Client: My target is a YubB ferredoxin-like domain-containing protein from Sphingomonadales: MSYDLMVFDPVAAPHERAAFLEWYHQQAEWSEGHNYSDPANTTPALAAWYEAMRLTYPNMNGPNAVTDEEMLEPGVEDRLGDYSIGHHVIYAAFSWSEAENVYPLVRALAVKYGVGFYDVSGDEGDGEIYFPGDELKPESQGAWRSISRQFKELDNE

My starting design is a 63-residue minibinder: MSEEDERIIDLLDEIQIILNRIILHGNFSEEEYIIMKSILEAFNDFKFSVKRAIIIQVKKEKQ

The two are predicted to dock like this:
Amino acid sequence: MSYDLMVFDPVAAPHERAAFLEWYHQQAEWSEGHNYSDPANTTPALAAWYEAMRLTYPNMNGPNAVTDEEMLEPGVEDRLGDYSIGHHVIYAAFSWSEAENVYPLVRALAVKYGVGFYDVSGDEGDGEIYFPGDELKPESQGAWRSISRQFKELDNE
Amino acid sequence: MSEEDERIIDLLDEIQIILNRIILHGNFSEEEYIIMKSILEAFNDFKFSVKRAIIIQVKKEKQ
């Protein structure tokens, strides 16, 4: 099971939730005419977010993919990310086991580089949409913590 | 990475695009839309898992 997140160019995206979700679905048509692998195709702020993010969660494919040497590091197999880099969005998928670690990192880097984020994997219809300057919503953090607890309870059976 | 491994990865990405377009442009009832979203989510999980497994195996074969 993957845990999916998106960061986005806040200038390009509408702020109202229904319009944002429509805009997100248009981005997810992946119709820009390139292979979504090159950070040169996105904004400087999103590229900076990506370069910082891949230091901890290496890209599993593309020109900046995890190296043979990096794959020797303990835990790297669990920290592989699948990044799709568009003009105004980066869609990223991670191992579900990393959700508790990935979410706060994505949010912290989005704040640092002034990009928006959307919790695509936010269950219960309440995935967080963050624009730079907004309040961070604690409910989105609680949702993935609840899921992690359920898995721990299954392991105890 | 073998040519067949790259082909599998490309097919997974293409299927995801097709599913997204069906969901966005279909005239589905609300109940059908919920089902279609669940199918897309399950497929994204499968795609991630297969890509990860391929990359891990390719890297292990070089070691």

How does it sit?

Consultant: The structures are modelled rather than measured, so every effect on binding is a prediction. The binder's first helix lies against target A28, E29 and W30. On its second helix, F48 nestles among target S2, M60, D82, A93, F94 and S95, while K51, R52, K59 and K60 pair with acidic target residues. Each round is compared with the best design so far, the reference.

Client: I need a binder at least as good as the reference. Does R52K clear that bar?

Consultant: Yes, it is predicted to match it, so the reference stays. Lysine keeps arginine's salt bridge to target D78 and hydrogen bond to the E77 backbone. It adds a bond to target S95, while binder Q63 leaves target L72.

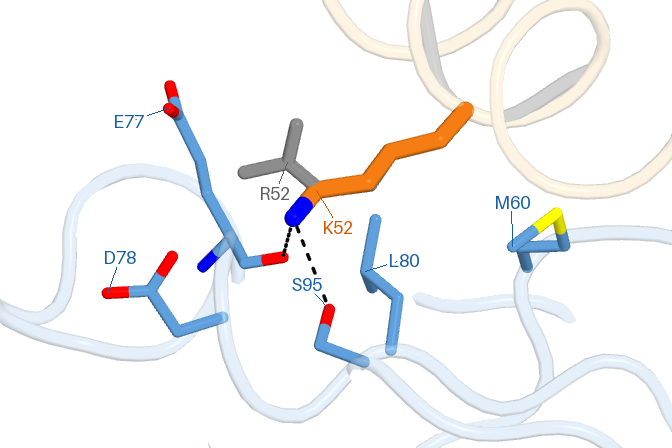
R52K, with the old side chain gray, the new one orange, and target residues including E77, D78 and S95 blue. Only one of the repeated predictions is pictured each time, with dashes for its possible hydrogen bonds; the text goes by what most predictions agree on, which may be fewer bonds.

Client: Does Q16H gain or lose affinity?

Consultant: Neither; predicted affinity is about unchanged, and Q16 stays. The first helix loses a hydrogen bond to target W30, perhaps offset by new links from binder N44 and K47 to target D4 and D82.

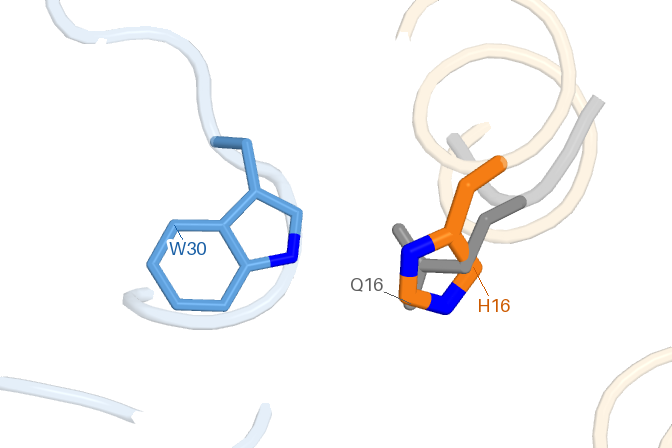
Q16H beside target W30.

Client: How does F48T/Q63L alter the interaction?

Consultant: The predicted interaction is greatly diminished, with no reliable placement of the binder. Threonine is probably too small for phenylalanine's pocket, but binder Q63, which touches target L72 in the reference, changes too.

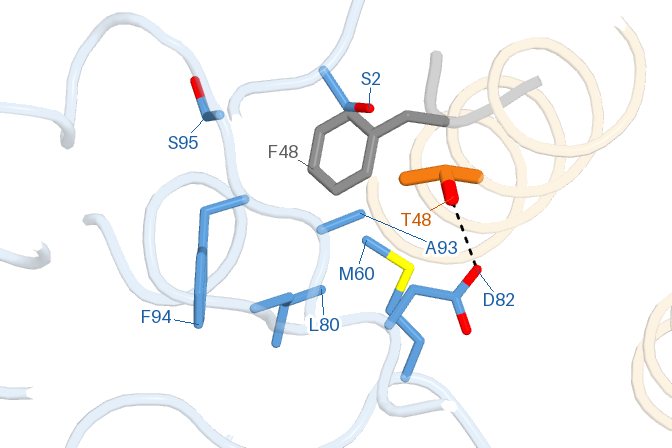
F48T among target S2, M60, A93 and F94.

Client: Is D45L/K62Y harmful or helpful?

Consultant: Harmful, going by the prediction. Leucine still touches target M1 but loses aspartate's hydrogen bonds to S2, and the first helix loses bonds to target W30 and E29. Those losses may outweigh gains such as tyrosine resting on target D68.

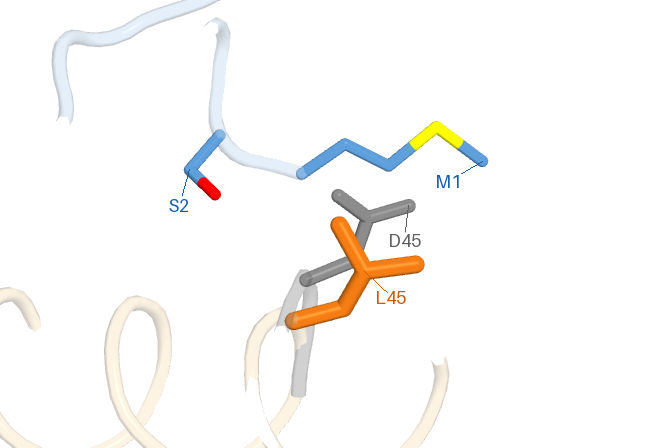
D45L beside target M1 and S2.

Client: Does F48L at least equal the reference?

Consultant: No, it is predicted to fall far short, and no convincing bound arrangement emerges. Leucine is hydrophobic too, so the pocket seems to need the size and flat shape of the ring.

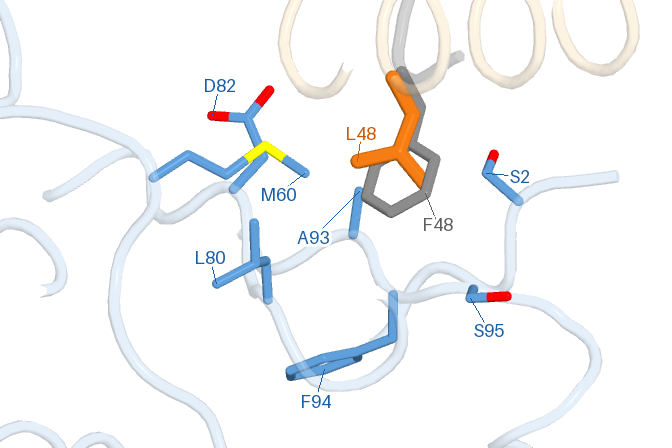
F48L among target S2, M60, A93 and F94.

Client: Tell me whether K60L/K62I gains or loses affinity.

Consultant: It loses predicted affinity. Binder K60's salt bridge to target E77 disappears, and neither new side chain finds a lasting contact to compensate.

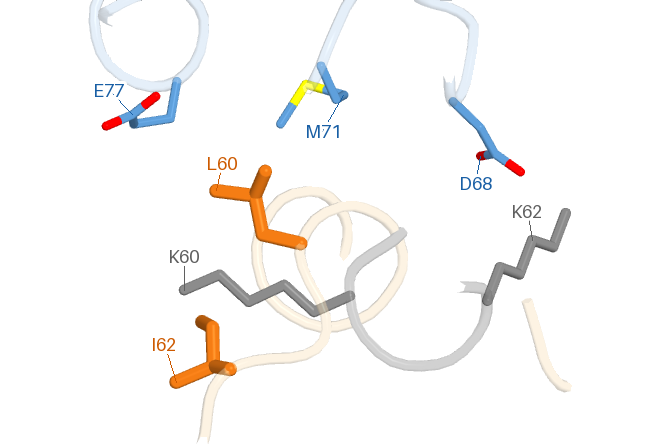
K60L/K62I near target D68, M71 and E77.

Client: What does K62L do to the interaction?

Consultant: The modelled interaction is enhanced, making this the new reference. Near the end of the second helix, lysine only grazes target D68, whereas leucine lies against D68, M71 and L72. Shape may matter, since isoleucine, tried alongside K60L, does not engage this partly hydrophobic patch. The binder also shifts: its I9 and D13 reach target N61, while its Q16 and I17 lose contacts with target W30.

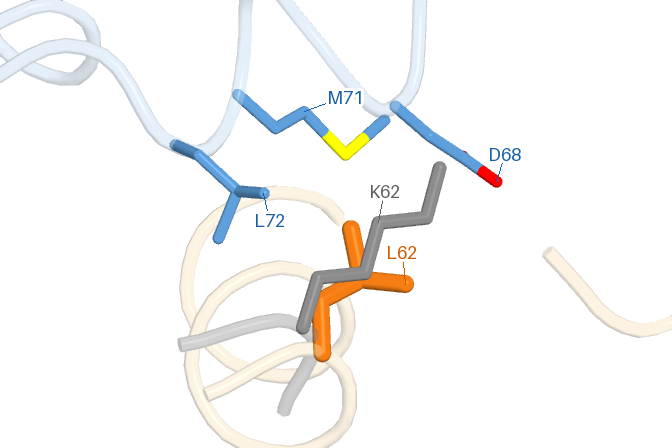
K62L with target D68, M71 and L72, the old binder laid onto the new pose.

Client: Does K37E/R52K help or harm?

Consultant: It appears very harmful: the prediction finds no dependable pose. Binder K37 has no lasting target contact, and R52K alone is neutral in the starting design, so contacts don't explain this. Added negative charge may be unwelcome near this acidic target.

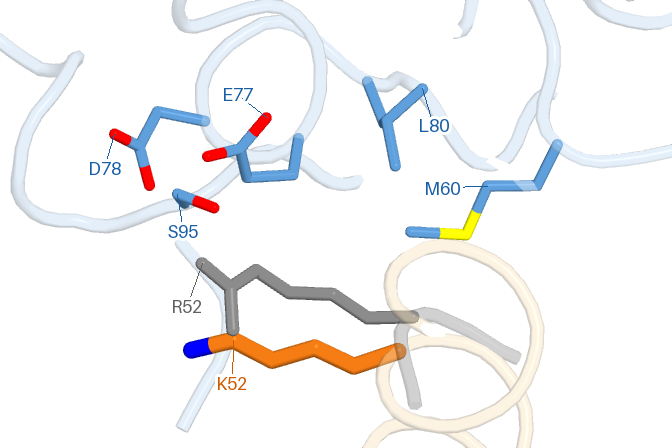
R52K near target E77 and D78, the variant laid onto the earlier design's pose.

Client: Is L24N/I55L at least as good as the reference?

Consultant: Yes, it is predicted to surpass it, and both mutations carry forward. Binder L55 keeps isoleucine's hydrophobic contacts with target M60, M71 and L80 and adds V66. On the first helix, polar N24 settles against target E29, which leucine only brushes. Either mutation could be responsible.

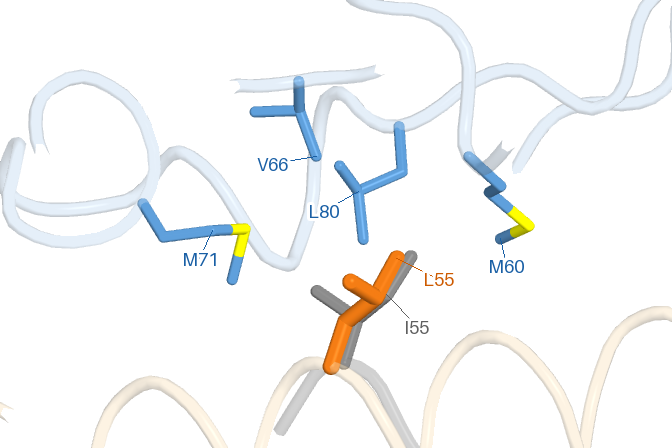
I55L among target M60, V66, M71 and L80.

Client: Does affinity rise or fall with D13L/F48L?

Consultant: Predicted affinity falls sharply. Binder position 13 trades a hydrogen bond to target N61 for contact with N35 and Y36, and L48 loses the ring's contacts with target F94 and S95. Given its earlier result alone, F48L is the likelier cause.

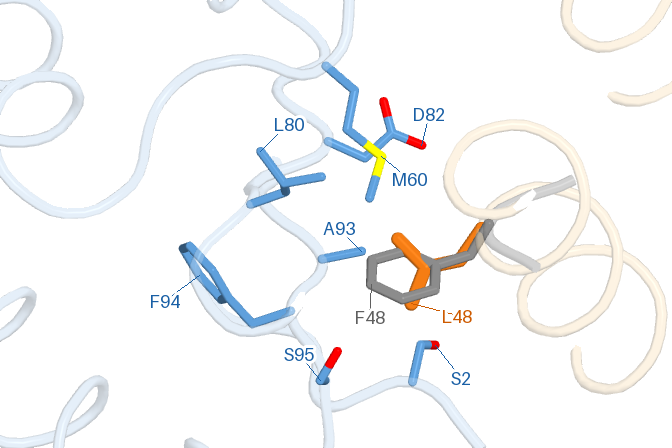
F48L with target M60, A93, F94 and S95.

Client: State how N20K/L55V alters the interaction.

Consultant: The computed interaction is greatly diminished. Binder K20 keeps asparagine's contact with target W30 but not E29. Valine touches target E77 but loses M60 and V66, suggesting it is too short to span the hydrophobic patch, though the two effects can't be separated.

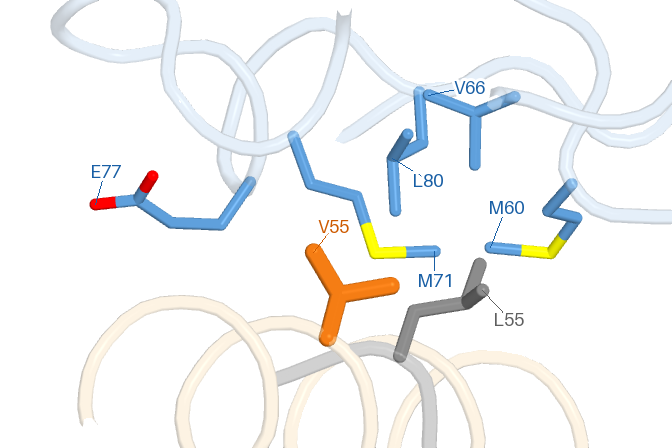
L55V among target M60, V66, M71, E77 and L80.

Client: Is Q16H/H25K harmful or helpful?

Consultant: Helpful, the prediction suggests, and this becomes the reference. Binder H16 rests on target W30 as glutamine does, while K25 reaches target E29 where histidine has no stable partner. Binder R21 and N24 also gain hydrogen bonds to the target backbone at W30 and A28. Lysine plausibly suits its acidic neighbour, but Q16H is tested alone only in the starting design, so the credit is uncertain.

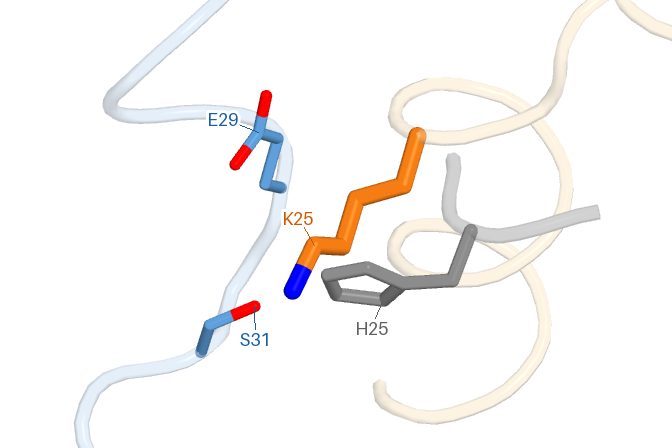
H25K near target E29 and S31.

Client: Does R52N meet the bar the reference sets?

Consultant: Yes, it roughly matches it in predicted binding, and R52 stays. Asparagine gives up the salt bridge to target D78, keeps the bond to the E77 backbone and touches M60. That backbone bond, shared by all three residues tried here, may matter more than charge.

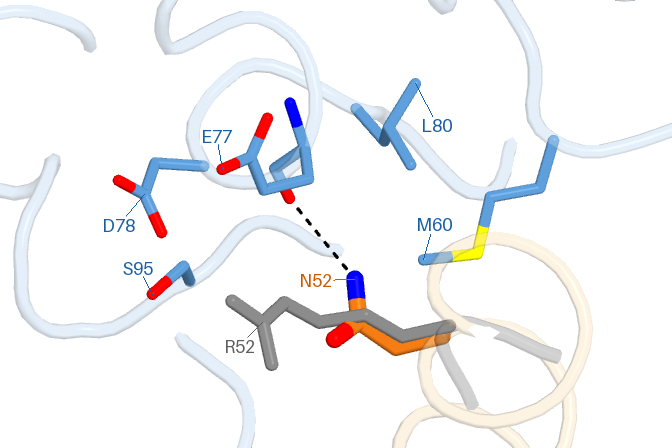
R52N near target M60, E77 and D78.

Client: Does K59E gain or lose affinity?

Consultant: It is predicted to lose a great deal. Glutamate still touches target M71 and L72, but loses lysine's salt bridge to E77 and hydrogen bonds to the M71 and E73 backbone. Backbone oxygens and a carboxylate suit a positive donor and probably repel an acid.

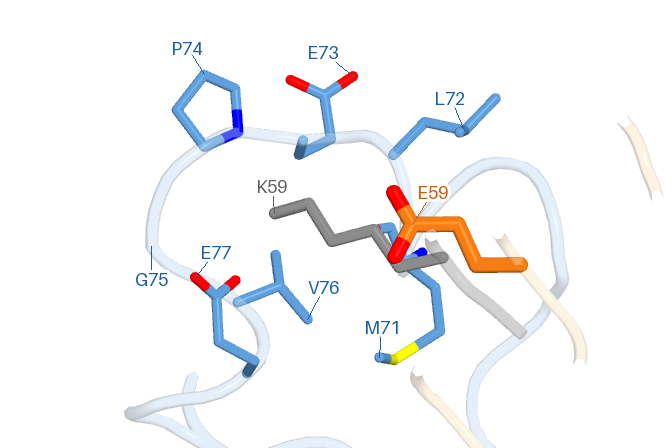
K59E beside target M71, L72, E73 and E77.

Client: How does K47Y/I56N change the interaction?

Consultant: It is severely diminished in the prediction, leaving no trustworthy pose. In the reference, binder K47 pairs with target D82, and binder I56 leans on target E77. Removing the charge, the nonpolar contact or both could be the cause.

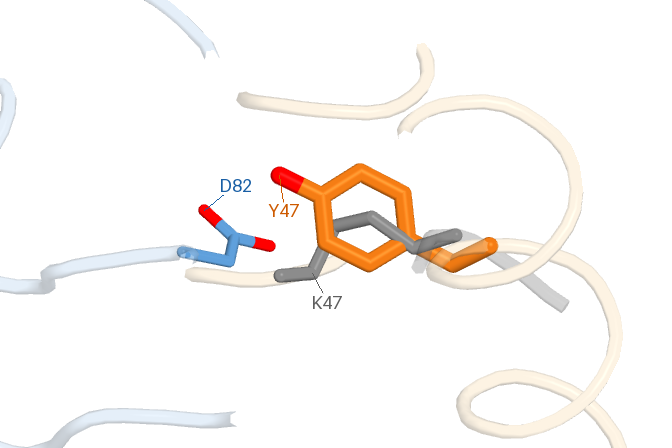
K47Y near target D82, the variant laid onto the earlier design's pose.

Client: Would R21L/K59T harm or help?

Consultant: It is expected to harm. Leucine loses arginine's bond to the target W30 backbone. Threonine stays against target M71 and L72 but lacks lysine's hydrogen bonds and salt bridge. The drop is smaller than with K59E, possibly because threonine brings no negative charge.

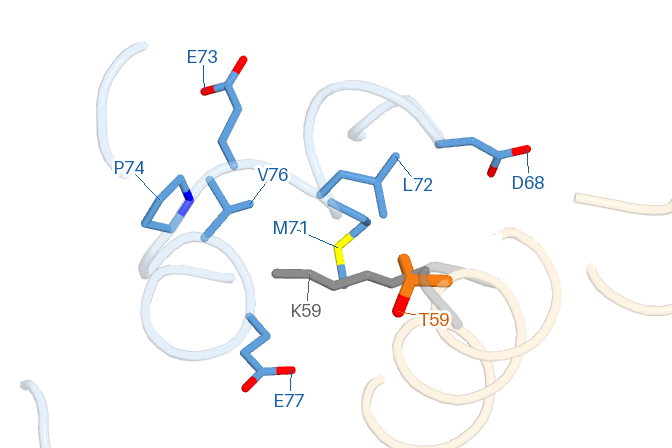
K59T beside target M71, L72, E73 and E77.

Client: Which design is best overall?

Consultant: The one carrying Q16H/L24N/H25K/I55L/K62L, which has a confidently modelled interface and far better predicted binding than the start: MSEEDERIIDLLDEIHIILNRIINKGNFSEEEYIIMKSILEAFNDFKFSVKRAILIQVKKELQ

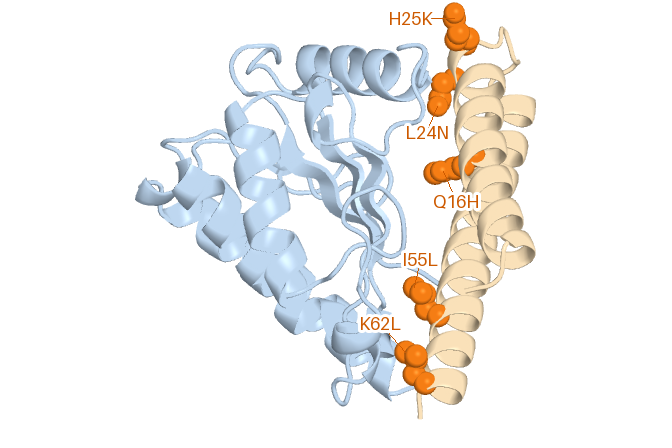
The final complex, with the target pale blue, the binder pale orange and side chains that differ from the start as orange spheres.

Client: So what does this target want from a binder?

Consultant: The predictions favor a second helix with aromatic F48 in the pocket by target A93 and F94, and positive K59 facing target E77 and the nearby backbone. They favor leucine at binder position 62 against target L72 and, on paired evidence, at 55 against target M60, V66, M71 and L80. Binder position 52 accepts several hydrogen-bond donors. On the first helix, they lean toward polar or positive residues at 21, 24 and 25, facing target A28 to W30.

They argue against shrinking binder F48 or reversing the charge of K59. Less certainly, because those mutations come in pairs, they discourage valine at 55, removing D45's hydrogen bonds, and giving up the binder's lysines at 37, 47 and 60.